Side-chain replacements in a nanobody designed against a single-stranded DNA-binding protein

The target was the single-stranded DNA-binding protein from Rhodobacterales.

Target sequence: MNTFTFTGRVVADHDGVRQVGDNKVLNFRVASDVGFSNHKSTLWLSCALWNKRAEALAPMLSKGQFVAISGELSQREYEKDGQTRTALEVRVGEVDLGPKVQGGSQQPTSSGGQVDDEVPF

Starting nanobody, numbered sequentially along the chain: DVQLVESGGGLVQPGGSLRLSCAYSGSTFDIRYLDWYRQAPGKERELVAGIANFFFGPADSTNYADSVKGRFTISRDSAKNTVYLQMNSLKPEDTAVYYCNAIVDTPLRLISYWGQGTQVTVSS

Backbone model:
Amino acid sequence: MNTFTFTGRVVADHDGVRQVGDNKVLNFRVASDVGFSNHKSTLWLSCALWNKRAEALAPMLSKGQFVAISGELSQREYEKDGQTRTALEVRVGEVDLGPKVQGGSQQPTSSGGQVDDEVPF
Amino acid sequence: DVQLVESGGGLVQPGGSLRLSCAYSGSTFDIRYLDWYRQAPGKERELVAGIANFFFGPADSTNYADSVKGRFTISRDSAKNTVYLQMNSLKPEDTAVYYCNAIVDTPLRLISYWGQGTQVTVSS
């Protein structure tokens, strides 16, 4: 059995939905804080979300978005600055962005008074 | 890092065939996507065909632009670190510079590496 459940935040804007064979995929990246007190660390997770949900959720999975995810975990190697590192990869099964504050409204700006870096209203 | 070198371009008559090759080197085990793009004069670069490498993804992860389906075939020889684009039934519309692209999916972002391109010209 391979089940991995975590919460975190999207760390960067994604590059959009991509066609893969007869399927569509959204690759997005999540930082998940683990541990407590003075033993905290961050898991950096490369997430893949497939097909209908990739298209539906792509506009919402922008940098800073909170996510709760259940899926399958694997690992792979990658290179950065000439060093081999390990990436943690997740095939997303379930994802929850939490309750919506204003159902059906446009993306809000960041403050109650609507700050510069937020979406409209 | 990933380095890419394309070859196999040239002049061909309509209806002819070419096989493009892209030799890739460097950190090849971390490549998520290997793609062919093309750019015709005065047009934007467009995806032609791609191969994806996912652990939990669907088997056989190739995709093609609608304009080339049935005529072009992308393939990979991992032993030679080479990706191929077999181009059959070539049309004048296929005239473009063809670029090999490798994409590494890191925890922070996708990192894209490009070759210098190879010219394909389809004319009488």

All structures and effects on binding described here were computed, not measured.

The first mutant, Gly50His in the binder's CDR2, was predicted to bind far worse than the starting sequence. Gly50 had only grazed target Arg18, and the mutant could not be placed reliably on the target. There may have been no room for an imidazole ring at this position.

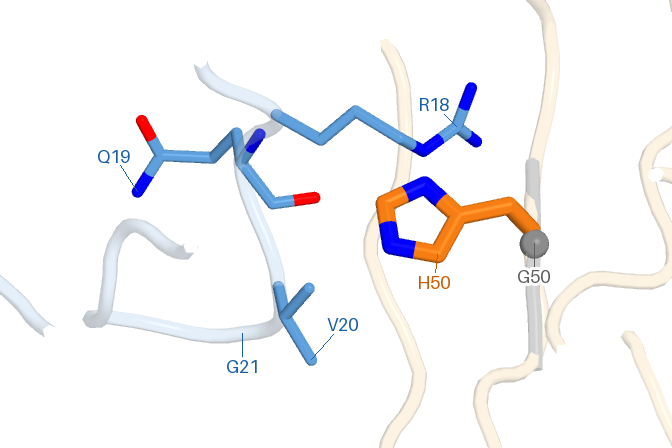
Gly50His, with the old residue in gray, the new one in orange, and target Arg18, Gln19, Val20 and Gly21 in blue. These views use one predicted model apiece and draw its polar contacts as dashes; a bond that most other predictions lack is treated as absent in the text.

Gly57Asp, also in CDR2, was a large loss for predicted binding. The glycine had made marginal contact with target Trp50, and no dependable binding mode emerged with aspartate. The loop may have needed glycine's backbone freedom, or a carboxylate may have been poorly suited to the neighboring indole.

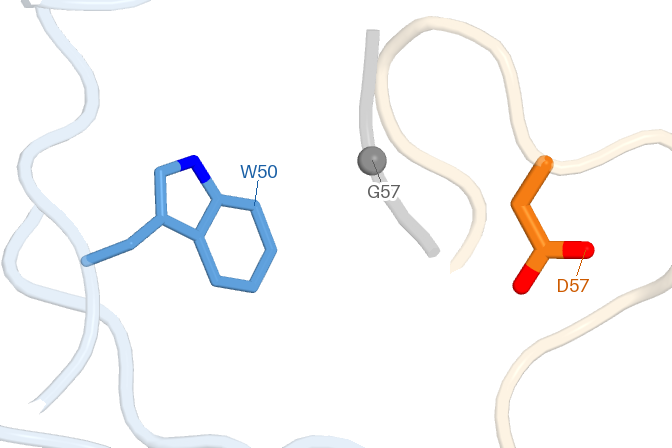
Gly57Asp laid onto the parent pose beside target Trp50.

With Arg32Glu in CDR1, the nanobody was expected to bind far less readily. Arg32 had formed a salt bridge with target Glu89, despite lying near the like charge of target Arg76. The mutant's placement was uncertain, plausibly because reversing the charge turned attraction to Glu89 into repulsion.

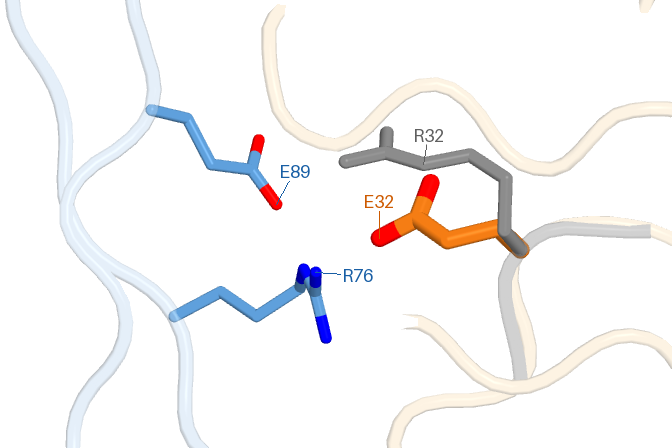
Arg32Glu laid onto the parent pose beside target Arg76 and Glu89.

The CDR3 replacement Leu110Ile severely hurt modelled binding. Leu110 had rested against target Asp15 and Arg29, whereas its isomer yielded no convincing complex. Since size and hydrophobicity were essentially conserved, the branch nearer the backbone was the likely difficulty.

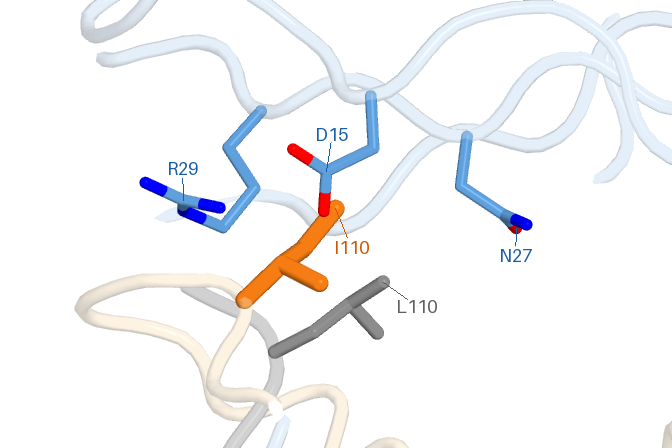
Leu110Ile with target Asp15, Asn27 and Arg29.

According to the prediction, the CDR3 mutant Ile103Val bound far better than the starting sequence, and it became the parent sequence. Ile103 had brushed target Arg18; valine made no persistent target contact, while binder Leu110 gained packing against target Asn27. Shortening the side chain may have let the loop settle differently, although the contacts alone did not explain so large a gain.

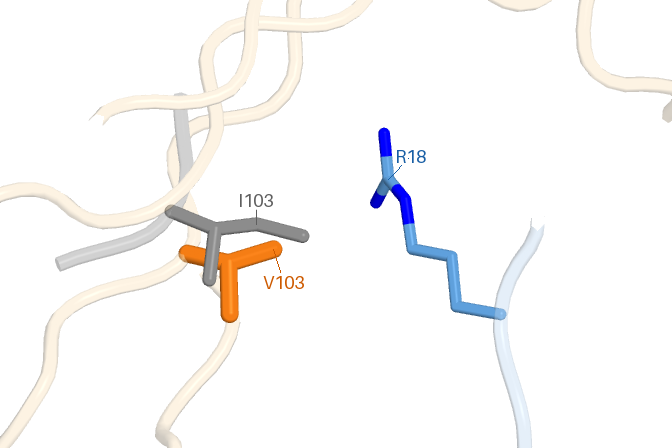
Ile103Val with target Arg18.

Phe29Tyr in CDR1 was of little consequence for computed binding and was not kept. Either ring lay against target Tyr78, so the added hydroxyl appeared to contribute little. A new hydrogen bond from binder Asn63 to target Arg18 brought no evident benefit.

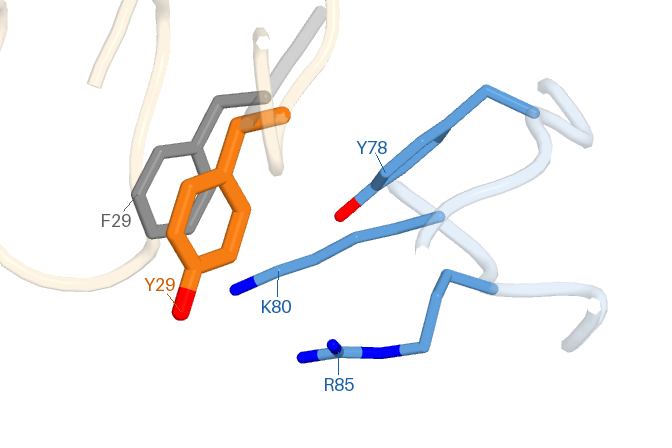
Phe29Tyr with target Tyr78, Lys80 and Arg85.

Carrying both Thr28Ile in CDR1 and Val104Glu in CDR3, the nanobody was predicted to bind more readily, and both replacements entered the parent sequence. Neither original residue had touched the target consistently. Ile28 now formed a main-chain hydrogen bond with the backbone of target Glu79, and Glu104 lay against target Lys80 in a salt bridge.

Elsewhere, binder Asp60 met target Gly21, binder Leu110 shifted its packing from target Asn27 to Asp15, and binder Tyr33 lost its hydrogen bond to Asn27. The new charge pair was a plausible contributor, but the effects of the two replacements could not be separated.

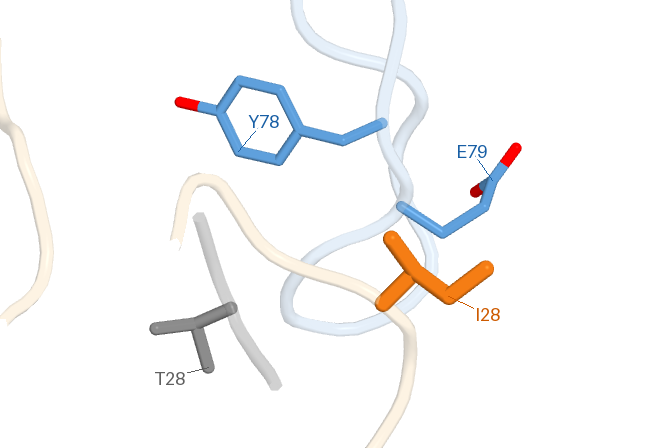
Thr28Ile near target Tyr78 and Glu79, with the earlier binder laid onto the new pose.

The CDR3 replacement Asp105Glu helped predicted binding and was carried forward. Aspartate had formed a salt bridge with target Arg29 and a hydrogen bond with target Ser46. Glutamate kept both, added packing against Arg29 and hydrogen-bonded to target Asn27. The extra methylene probably gave the same charge better reach into this polar patch.

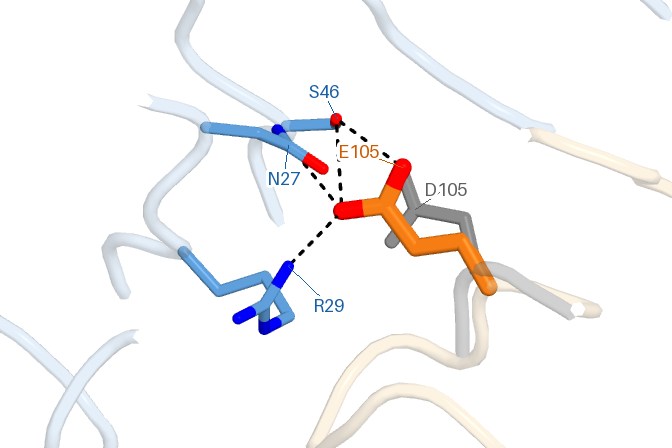
Asp105Glu with target Asn27, Arg29 and Ser46.

The mutant combining Phe55Asn in CDR2 with Glu104Ile in CDR3 was predicted to bind much like the parent sequence, which was retained. Asn55 preserved phenylalanine's packing against target Ser74 and its backbone hydrogen bond to target Glu89. It added packing against Glu89 and hydrogen bonds to the target's Ser74, Arg76 and Gln75 backbone. Ile104, however, gave up the salt bridge with target Lys80. These changes may have cancelled, or each may have mattered little.

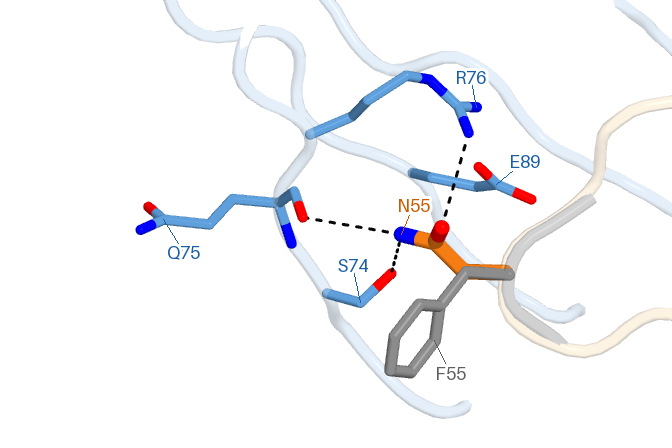
Phe55Asn with target Ser74, Gln75, Arg76 and Glu89.

Asp30Trp in CDR1 was neither a clear gain nor a clear loss for modelled binding and was set aside. Aspartate had formed a salt bridge with target Arg76 and touched target Tyr78. Tryptophan lay against both residues and target Ala87, so broader packing may have made up for the lost charge pair, if that pair contributed much at all.

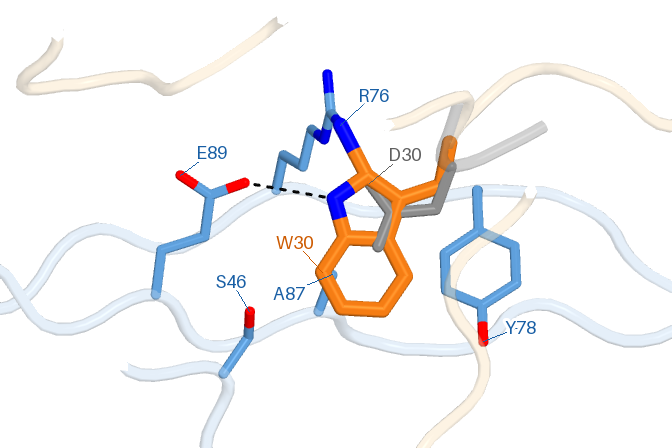
Asp30Trp with target residues including Arg76, Tyr78 and Ala87.

With Tyr33His in CDR1 and Pro58Trp in CDR2, the nanobody was expected to bind far less readily, and the parent sequence stood. Tyr33 had rested on target Arg18, and Pro58 had nestled among target Val20, Asn23 and Trp50. The double mutant had no well-defined position on the target. Tryptophan may have been too bulky for the proline's site, or histidine a poor partner for the arginine, but neither replacement was examined alone.

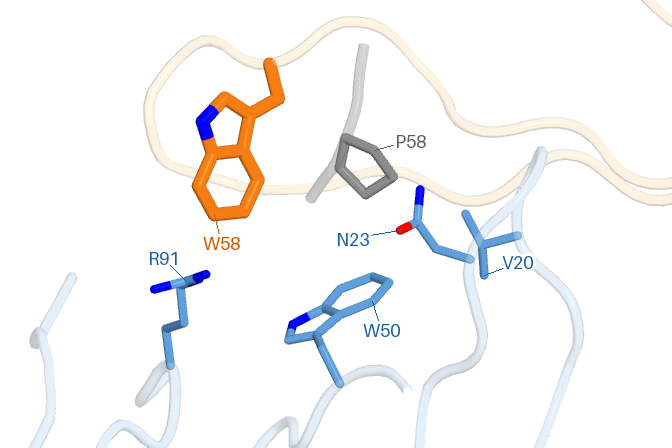
Pro58Trp laid onto the parent pose beside target Val20, Asn23, Trp50 and Arg91.

The combination of Asp30Ser and Phe55Leu was roughly neutral for predicted binding, and neither replacement was kept. Ser30 lost the salt bridge and the contact with target Tyr78, only skimming target Arg76. Leu55 maintained phenylalanine's contacts and also leaned on target Arg76 and Glu89. Both positions appeared tolerant, though compensation between them remained possible.

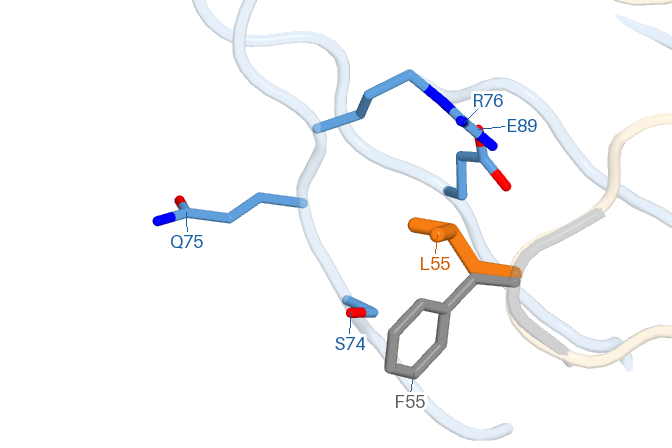
Phe55Leu with target Ser74, Gln75, Arg76 and Glu89.

Phe29Tyr, repeated in the current parent sequence, was again predicted to leave binding about the same and was not adopted. Phenylalanine now made only glancing contact with target Tyr78 and Glu79, whereas tyrosine lay against both and against target Lys80. This extra contact apparently added little.

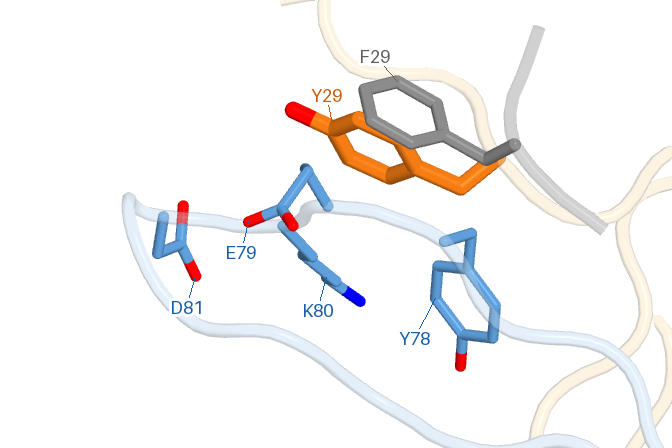
Phe29Tyr with target Tyr78, Glu79, Lys80 and Asp81.

Asp30Ser alone made no appreciable difference to computed binding, and aspartate stayed. Serine kept the contact with target Tyr78 but could not form the salt bridge with target Arg76. Since a small polar residue and a large aromatic one had each served about as well as aspartate, that charge pair was probably dispensable.

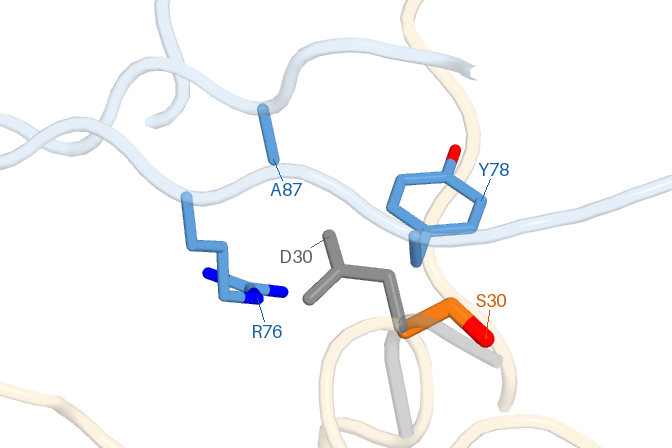
Asp30Ser with target Arg76, Tyr78 and Ala87.

With Phe55Asn alone, the nanobody was expected to bind about as before, and the parent sequence was retained. Asparagine kept the packing against target Ser74 and the backbone hydrogen bond to target Glu89, adding a hydrogen bond to the former and packing against the latter. The aromatic ring thus seemed unnecessary. The similar result with and without Glu104Ile also suggested that the salt bridge to target Lys80 contributed little in this background.

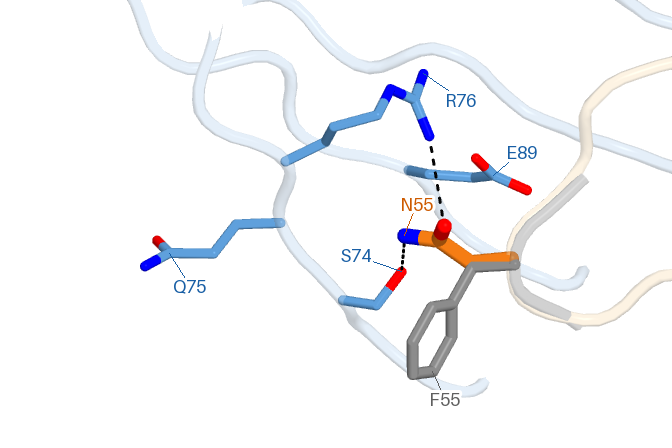
Phe55Asn with target Ser74, Gln75, Arg76 and Glu89.

The CDR2 replacement Phe56Val greatly hurt modelled binding and was discarded. Phenylalanine had lain across target Glu72, Leu73, Ser74 and Arg91, whereas valine made no lasting contact with the target. The short, branched side chain probably could not span the strand surface that the ring had covered.

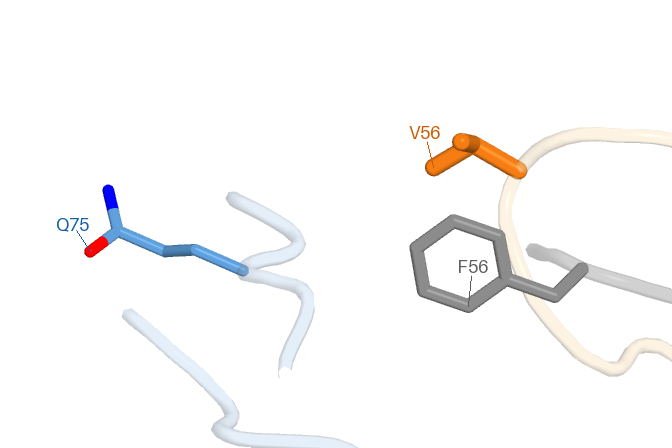
Phe56Val near target Gln75, with the earlier binder laid onto the new pose.

The best design overall carried Thr28Ile, Ile103Val, Val104Glu and Asp105Glu. It was predicted to bind far better than the starting nanobody, and its interface was modelled with confidence.

Final sequence: DVQLVESGGGLVQPGGSLRLSCAYSGSIFDIRYLDWYRQAPGKERELVAGIANFFFGPADSTNYADSVKGRFTISRDSAKNTVYLQMNSLKPEDTAVYYCNAVEETPLRLISYWGQGTQVTVSS

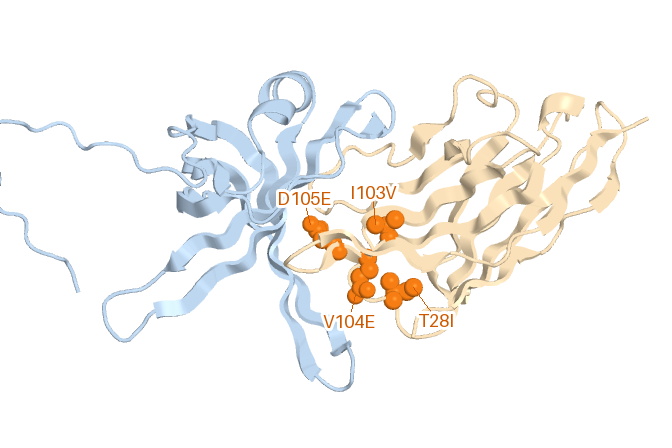
The final complex, with the target in pale blue, the binder in pale orange and the side chains that differ from the start as orange spheres.

Taken together, the predictions favored a binder that paired well-placed charges with close packing across the target's strands. The best-supported features were a positive side chain at binder position 32 facing target Glu89, a glutamate at 105 reaching target Arg29, Asn27 and Ser46, and a large ring at 56 covering target Glu72 through Ser74 and Arg91. Leucine was preferred to isoleucine at binder position 110, and valine to isoleucine at 103, the latter apparently through an indirect effect. Binder Ile28 and Glu104 were favored as a pair, although the glutamate appeared replaceable. The modelled interface also included binder Asp35 paired with target Arg18, binder Phe54 against target Trp50, and binder Pro107 and Leu108 against target Trp44, none of which was varied.

The predictions disfavored reversing the charge at binder position 32, shrinking Phe56 to valine, putting histidine in place of Gly50 or aspartate in place of Gly57, and combining Tyr33His with Pro58Trp. Binder positions 29, 30 and 55 accepted every side chain tried, and additional contacts there brought no clear gain in predicted binding.